A minibinder against Giardia nicotinamidase: how side-chain replacements change the predicted interface

The target is nicotinamidase from Giardia, an enzyme that converts nicotinamide to nicotinic acid. The binder is a minibinder of 67 residues. Every structure and outcome below comes from a structure prediction model, not from measurement, and real binding may differ.

Target sequence: MAALLIIDMQIDFCKGGALGINDGAEVIPFINQLRQSRHYDMVVITQDWHPPHHCSFASRYNKQPFTPYGDHDYLWPDHCVQDTPGAQLHPDLVVEKTDVRIRKGTKVDLDAYSCFGGTKLAQFLREHHIKTCDIVGLAFDFCVRYSAIDARREGFEVRVFREGSRPVDKDAVDIVIKELTELGVRVE

Starting design: MKRFRYTIDVYFMDDDEEDLEDLLEVLEDFKEKLEEFIEEDDSDKQYYPFESKNGTQYIIHVKREEV

Predicted starting complex, target first:
């Protein structure tokens, strides 16, 4: 059985958002068509859902966003804060009542890019007899990348659709594709 | 006479230790969602995300079957 994982299609990750990717919303027509044109036994929609002062936020440490700090590769602007407009799914994304909604980064001191990090999503998918994960959403070089890696390490067959994702850093794309391909992820 | 089976599965989605008071709080919040599910009758299954006051994430799956 196959699942579609739609990663963090939220207002704050699109143009004008707190951690916006200018062309991030351009993936939405592809994602909406993909879920209709292919058979998926389950659609999982993830959201970053951070409390105030989350450990990923530069403001927590009185530091500038987009800088390394401690064990963090990057500190971020405040983004996807619980119950704010920026944390909501983009309104153009098709969502069905039968879709599974997963929130991540909900604990103030726990950070994870992967939708598997700090969650029982892998066990949940196995209990529903999922063997294949198709992955789309934002960002290709962060949450999508690390979700694909974790899904592969958990033993799922994994495919990432490039047309269904956008990077924060365009220069990272080829390196990420190489990394994913070496782990047995299909990047199409 | 029609008979329906409602199945409610509660998934603990975090690696946190299970807490009964936490679960009972989530179930109180779920009651309203269950009432909506029964009344709206536009789907035979739905997943509901919940977050407890402790920040623990739950998914509640509701399924209705005519049996």
């Amino acid at each position: 059985m196959a699942a579609l994982l739609i990663i963090d299609m939220q207002i704050d990750f699109c143009k004008g958002g707190a951690l916006g990717i200018n062309d991030g919303a351009e993936v939405i027509p592809f994602i909406n068509q993909l879920r209709q044109s292919r058979h998926y036994d389950m659609v999982v929609i993830t959201q970053d859902w951070h409390p105030p002062h989350h450990c990923s936020f530069a403001s927590r440490y009185n530091k500038q966003p987009f800088t390394p700090y401690g064990d963090h590769d990057y500190l971020w602007p405040d983004h996807c804060v619980q119950d704010t407009p920026g944390a909501q799914l983009h309104p153009d994304l098709v969502v069905e009542k039968t879709d599974v909604r997963i929130r991540k980064g909900t604990k103030v001191d726990l950070d994870a890019y992967s939708c598997f990090g700090g969650t029982k999503l892998a066990q949940f998918l196995r209990e529903h007899h999922i063997k294949t994960c198709d992955i789309v959403g934002l960002a290709f070089d962060f949450c999508v990348r690390y979700s694909a890696i974790d899904a592969r390490r958990e033993g799922f067959e994994v495919r990432v659709f490039r047309e269904g994702s956008r990077p924060v850093d365009k220069d990272a794309v080829d390196i990420v594709i190489k990394e994913l391909t070496e782990l047995g992820v299909r990047v199409e | 006479m029609k008979r329906f089976r409602y199945t409610i599965d509660v998934y603990f989605m975090d690696d946190d230790e299970e807490d009964l008071e936490d679960l009972l709080e989530v179930l109180e919040d779920f009651k309203e969602k269950l009432e909506e599910f029964i009344e709206e009758d536009d789907s035979d299954k739905q997943y509901y995300p919940f977050e407890s006051k402790n920040g623990t994430q739950y998914i509640i799956h509701v399924k209705r079957e005519e049996v």

The starting design lies against a strand of the target running through V100, R101, I102 and R103, and against a neighbouring helix that presents K120, F124 and H128. On the binder's first strand, Y11 packs against target F124 and H128. Just after it, M13 shares a backbone-backbone hydrogen bond with target K120 and covers F124. The second strand brings Y47 to V100, F124 and H128, with a hydrogen bond to H128, while P49 lies on R101. On the third strand, the side chain of Q57 hydrogen-bonds to the backbone of R103, and I59 packs on I102 and F124. Acidic binder residues surround this core: D16 forms a salt bridge with target K107, and E40 and D42 both pair with target K97. The target surface is therefore partly greasy and aromatic, and partly rich in positive charge. Each design below is built on the current lead, which at the outset is this starting design.

The first design carries two replacements, D16S in a loop and E40L in the helix. Predicted binding is unchanged, and the starting design stays the current lead. Both salt bridges go: S16 has only slight contact with target K107, and L40 only slight contact with K97. Elsewhere, F12 now packs on K120, D15 gains a backbone-backbone hydrogen bond with G118, and Y47 gains one with K97 but no longer packs on H128. The new contacts may offset the lost charge pairs.

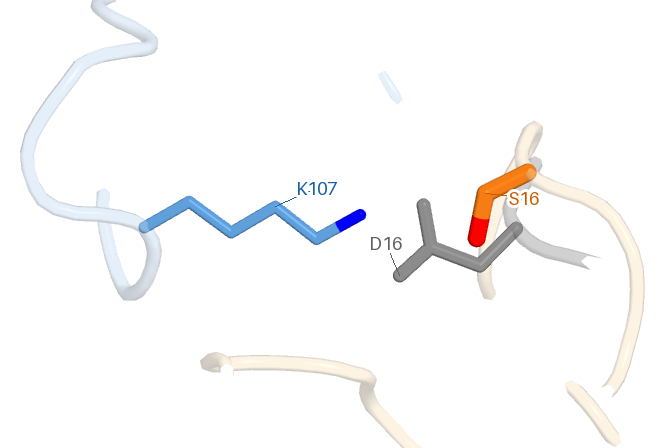
Close-up of D16S, with the old side chain in gray, the new one in orange and target K107 in blue. These views use one predicted model apiece and draw its polar contacts as dashes; some don't hold up in repeat predictions, and the text doesn't count them.

The next design combines K45I and Y47I, both on the second strand. It is expected to be a weaker binder, so the current lead is kept. At position 45 little changes, since I45 packs on target T98 as K45 did. At position 47, isoleucine still packs on V100 and gains a backbone-backbone hydrogen bond with K97, but the tyrosine's packing on F124 and H128 and its hydrogen bond to H128 are gone. E51 gains a hydrogen bond to W49. The loss of an aromatic, polar-tipped side chain at 47 is the likelier cause, although the pair was not separated.

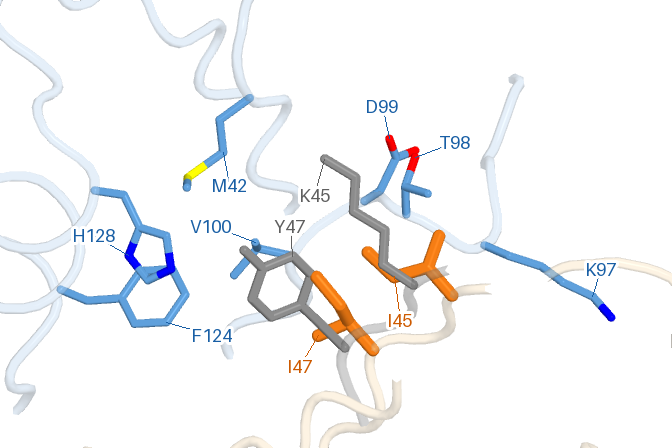
Close-up of Y47I and K45I, with target residues M42, K97, T98, D99, V100, F124 and H128.

M13P is a single replacement in the loop after the first strand. Predicted affinity falls sharply, and the current lead does not change. M13 had paired with K120 through its backbone and packed on F124. With P13, the model no longer settles on a reliable placement of the binder, so there are no new contacts to compare. Proline is rigid and lacks a backbone N–H, which probably suits it poorly to a position where backbone pairing matters.

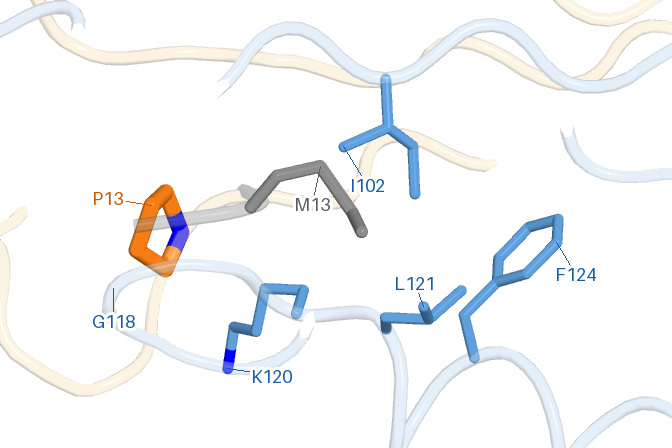
Close-up of M13P, with target residues I102, G118, K120, L121 and F124.

F12P tests the neighbouring position, at the end of the first strand. This design ranks higher and becomes the current lead. F12 had only a marginal contact with target K120, and P12 has much the same. The one listed gain is a backbone-backbone hydrogen bond between D15 and G118. The contacts explain the improvement only in part; at most, they suggest that a large aromatic side chain was doing little for the interface here.

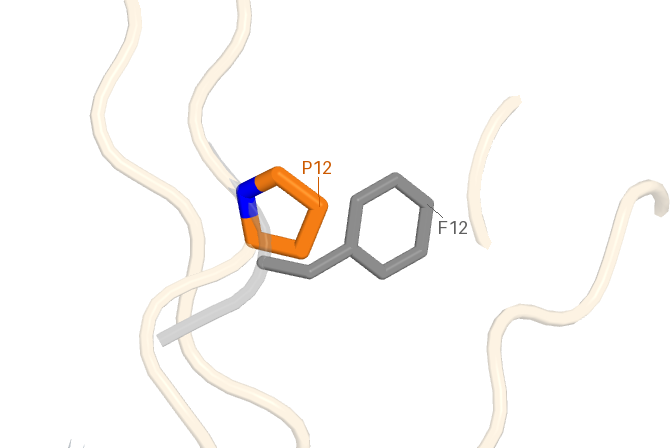
Close-up of F12P, where no target residue is close enough to be drawn.

E40D shortens an acidic side chain in the helix. Predicted binding is unchanged, so the F12P design remains the current lead. D40 keeps the salt bridge with target K97, but D42 loses its own bridge to that lysine, and the backbone of G55 loses its hydrogen bond to K107. Keeping the negative charge at 40 probably helps to preserve the pairing there.

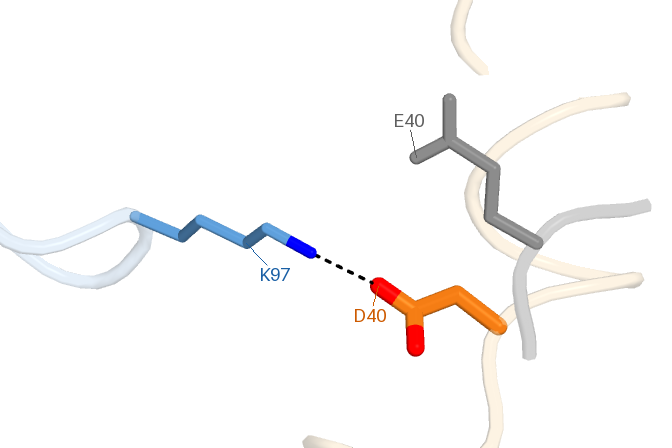
Close-up of E40D, with target residue K97.

Another design joins P49W, on the second strand, with G55S, on the third. It is expected to bind about as well as the current lead, which is retained. P49 had packed on target R101 alone, whereas the broad W49 covers both R101 and R103. Against that, S55 loses the backbone hydrogen bond to K107 and only grazes T106 and K107, while I59 no longer packs on I102. Gains and losses may cancel, but the design cannot show what either replacement does alone.

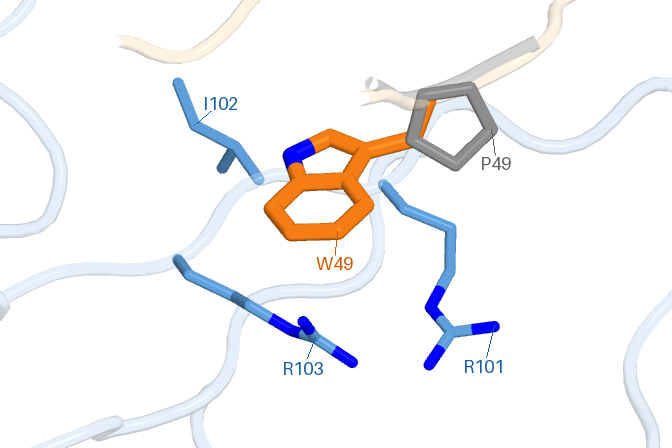
Close-up of P49W, with target residues R101, I102 and R103.

E18A and Q57R come next, one in a loop and one on the third strand. Predicted affinity drops by a large margin, and the current lead stands. E18 had touched target K120 lightly, and A18 has no steady contact. R57 still hydrogen-bonds to the backbone of R103, adds the backbone of G118 and packs on T106, but no longer packs on R103. Around it, M13 shifts from F124 to K120 and L121, D15 loses both its hydrogen bond and its packing with G118, and K45 packs on T98. Putting a positive charge near R103, and removing a negative one near K120, may both be unfavorable.

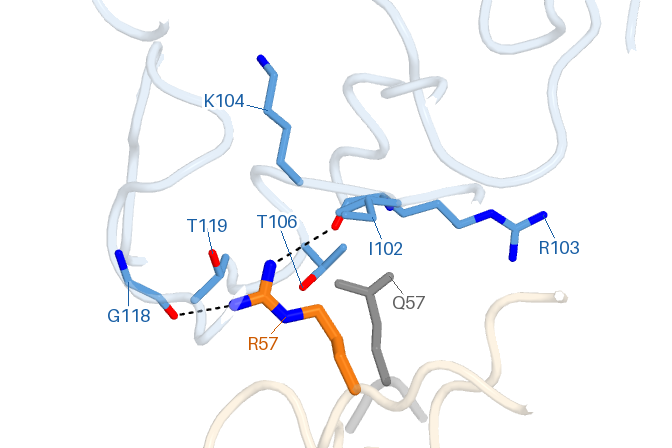
Close-up of Q57R, with target residues I102, R103, K104, T106, G118 and T119.

In the next design, D14F and N54G alter two loops. It ranks lower, and the current lead is unchanged. D14 had brushed against target K107, G118, T119 and K120; F14 keeps only a slight contact with K120. N54 had a slight contact with K107, and G54 has none. M13 gains packing on K120, and D15 exchanges its backbone hydrogen bond with G118 for a salt bridge with K120. A greasy ring in place of an acid is probably a poor match for this lysine-rich patch.

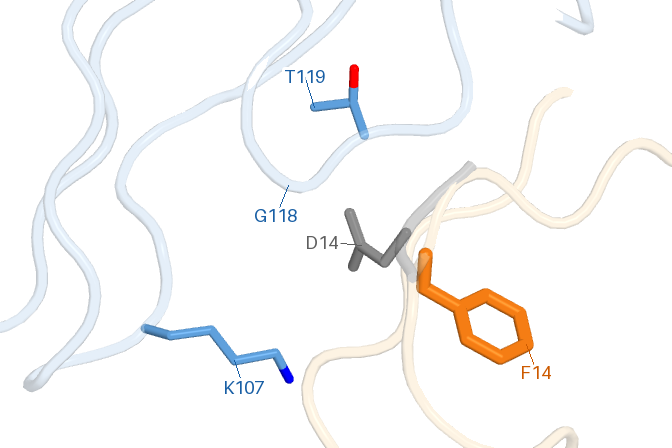
Close-up of D14F, with target residues K107, G118 and T119.

P49Q and H61K are replacements on the second and third strands. Together they are expected to enhance affinity, and this design becomes the current lead. Q49 packs on both target R101 and R103, where P49 had reached only R101. K61 hydrogen-bonds to H128, which H61 had merely grazed. D14 also gains a salt bridge with K107, while D15 loses its hydrogen bond and packing with G118. Longer polar side chains at both positions may reach the target better, though their separate shares are unknown.

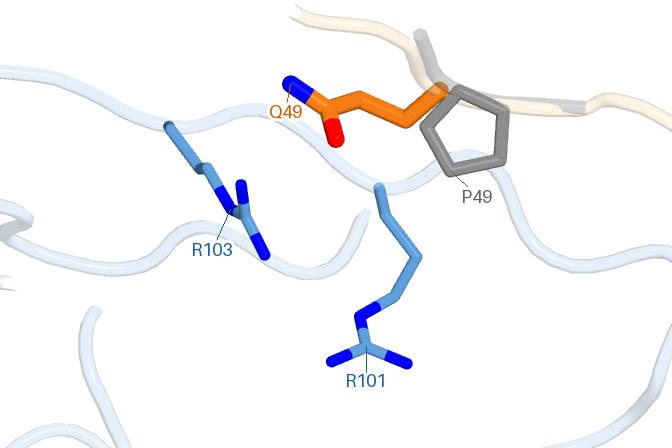
Close-up of P49Q, with target residues R101 and R103.

Q46E and Q49E then place acids at two positions on the second strand. This design is expected to be a weaker binder, and the current lead holds. E46 packs on target K97 just as Q46 did. E49 forms a salt bridge with R101 but gives up the packing on R101 and R103. Opposite charges meet at 49, so the contacts do not readily explain the decline.

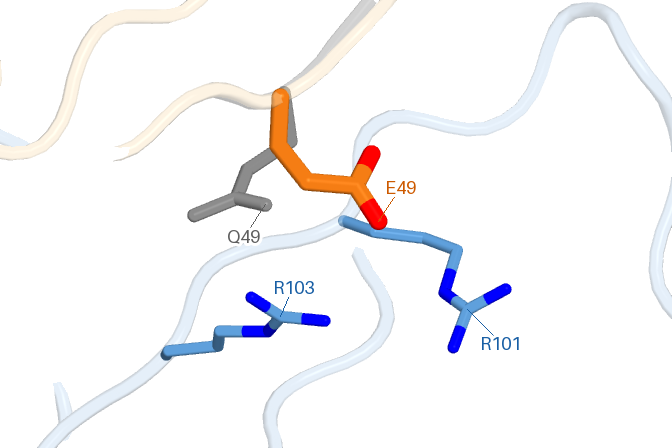
Close-up of Q49E, with target residues R101 and R103.

Q57D and K61N both shorten side chains on the third strand. Predicted binding is greatly reduced, and the current lead is kept. D57 loses the hydrogen bond to the backbone of target R103 and the packing on it, leaving slight contacts with R103 and T106. N61 no longer reaches H128, and Y11 stops packing on E127. Both new side chains are probably too short to replace what was there.

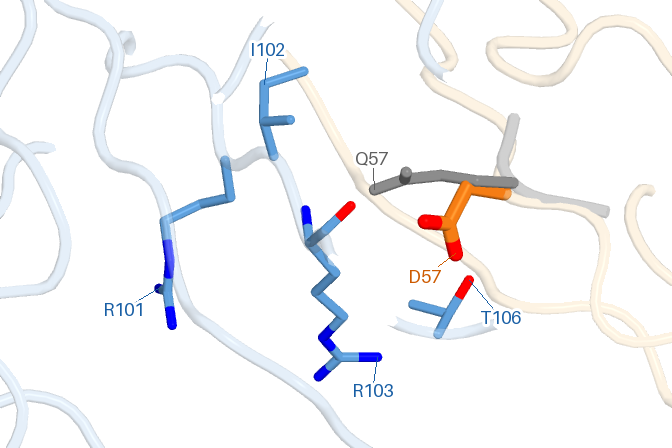
Close-up of Q57D, with target residues R101, I102, R103 and T106.

E51P, on the second strand, is paired with N54T in the loop that follows. Predicted affinity falls, and the current lead remains in place. E51 had made light contacts with target W49, Q82, R103 and T106, and P51 keeps only the one with R103. T54 gains a slight contact with K107, and Q57 packs on I102, but D14 loses its salt bridge with K107. Less negative charge near these basic residues may be part of the reason.

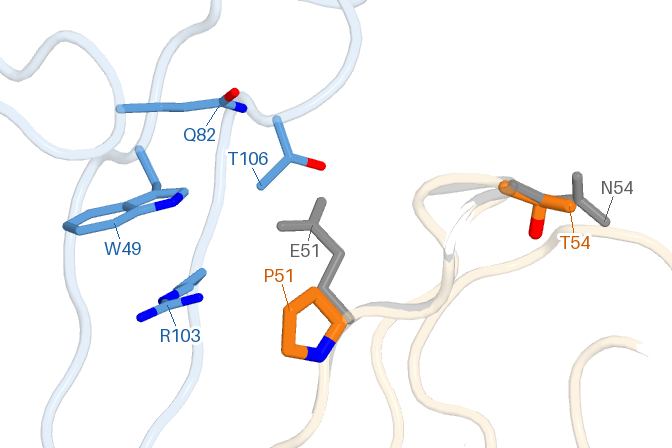
Close-up of E51P and N54T, with target residues W49, Q82, R103 and T106.

K45L and E51D both fall on the second strand. This design is expected to be a stronger binder and becomes the current lead. L45 packs on target T98, which K45 had only grazed, and D51 forms a salt bridge with R103. Y47 gains a backbone-backbone hydrogen bond with K97 and packing on T98 and D99, though it no longer packs on H128; D14 loses its salt bridge with K107. A nonpolar side chain at 45 and a well-placed acid at 51 may both contribute.

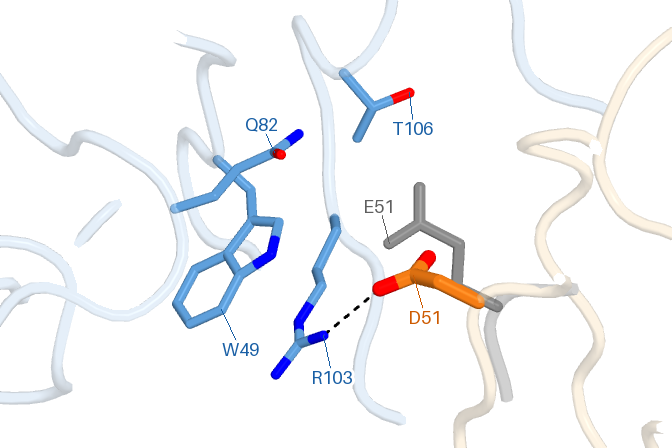
Close-up of E51D, with target residues W49, Q82, R103 and T106.

Q46A and D51T cut back two side chains on the same strand. Predicted binding stays level, so the current lead is not replaced. A46 still packs on target K97, while T51 makes no steady contact and the salt bridge with R103 is lost. That bridge may therefore add little by itself, unless Q46A compensates for its loss.

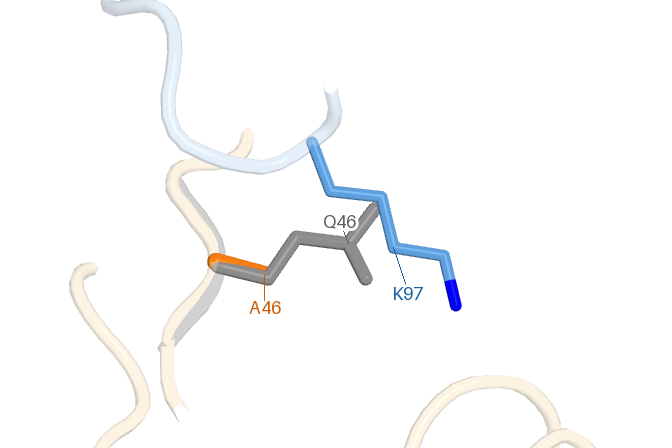
Close-up of Q46A, with target residue K97.

D16T and Q57I remove a loop acid and a third-strand amide. Predicted affinity falls steeply, and the current lead stays. T16 has only a slight contact with target K107, although D14 now forms a salt bridge there. I57 loses the hydrogen bond to the backbone of R103 and the packing on it. Q49 moves to I102 and the backbone of R103, losing its packing on R101, and Y47 loses its hydrogen bond to H128. A nonpolar side chain at 57 probably cannot replace the polar contact glutamine makes.

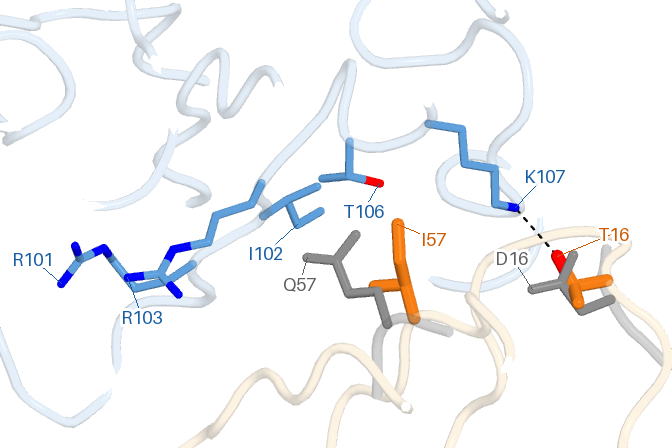
Close-up of Q57I and D16T, with target residues R101, I102, R103, T106 and K107.

The overall best is the design that introduced K45L and E51D, which also carries F12P, P49Q and H61K. It is predicted to bind far more strongly than the starting design, through a confidently modelled interface.

Best design: MKRFRYTIDVYPMDDDEEDLEDLLEVLEDFKEKLEEFIEEDDSDLQYYQFDSKNGTQYIIKVKREEV

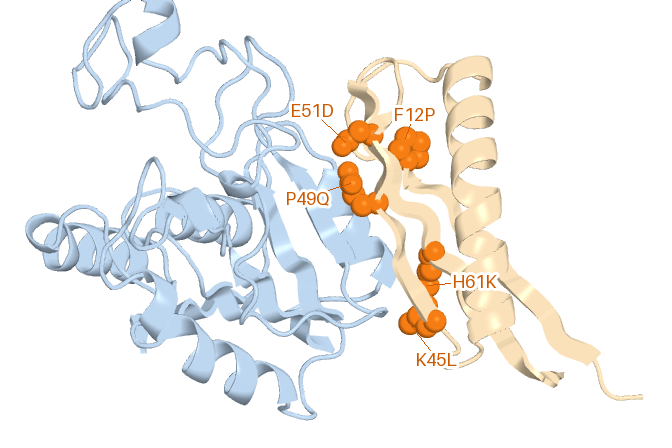
The whole final complex, with the target in pale blue, the binder in pale orange and the side chains that differ from the start as orange spheres.

For this target, the predictions favor a binder that covers F124 and the nearby strand while meeting the surrounding basic residues with polar or acidic groups. Position 47 favors tyrosine, which combines aromatic packing with a hydrogen bond to H128; isoleucine there came with a weaker prediction. Position 13 needs a residue that can keep its backbone pairing with K120, so proline should be avoided, although proline is welcome next door at 12. Position 57 favors glutamine: arginine, aspartate and isoleucine all accompanied large losses, each alongside a second replacement.

At 49, glutamine suits the space beside R101 and R103, tryptophan appears tolerable, and glutamate is doubtful despite its charge. Leucine at 45 and lysine at 61 are reasonable choices, though each arrived with a partner. An acid at 51 can pair with R103, but threonine was tolerated there and proline looks less suitable. Acids at 16 and 40 match K107 and K97 without appearing essential, and alanine at 46 seems acceptable. Near K107 and K120, a large greasy residue at 14 is best avoided.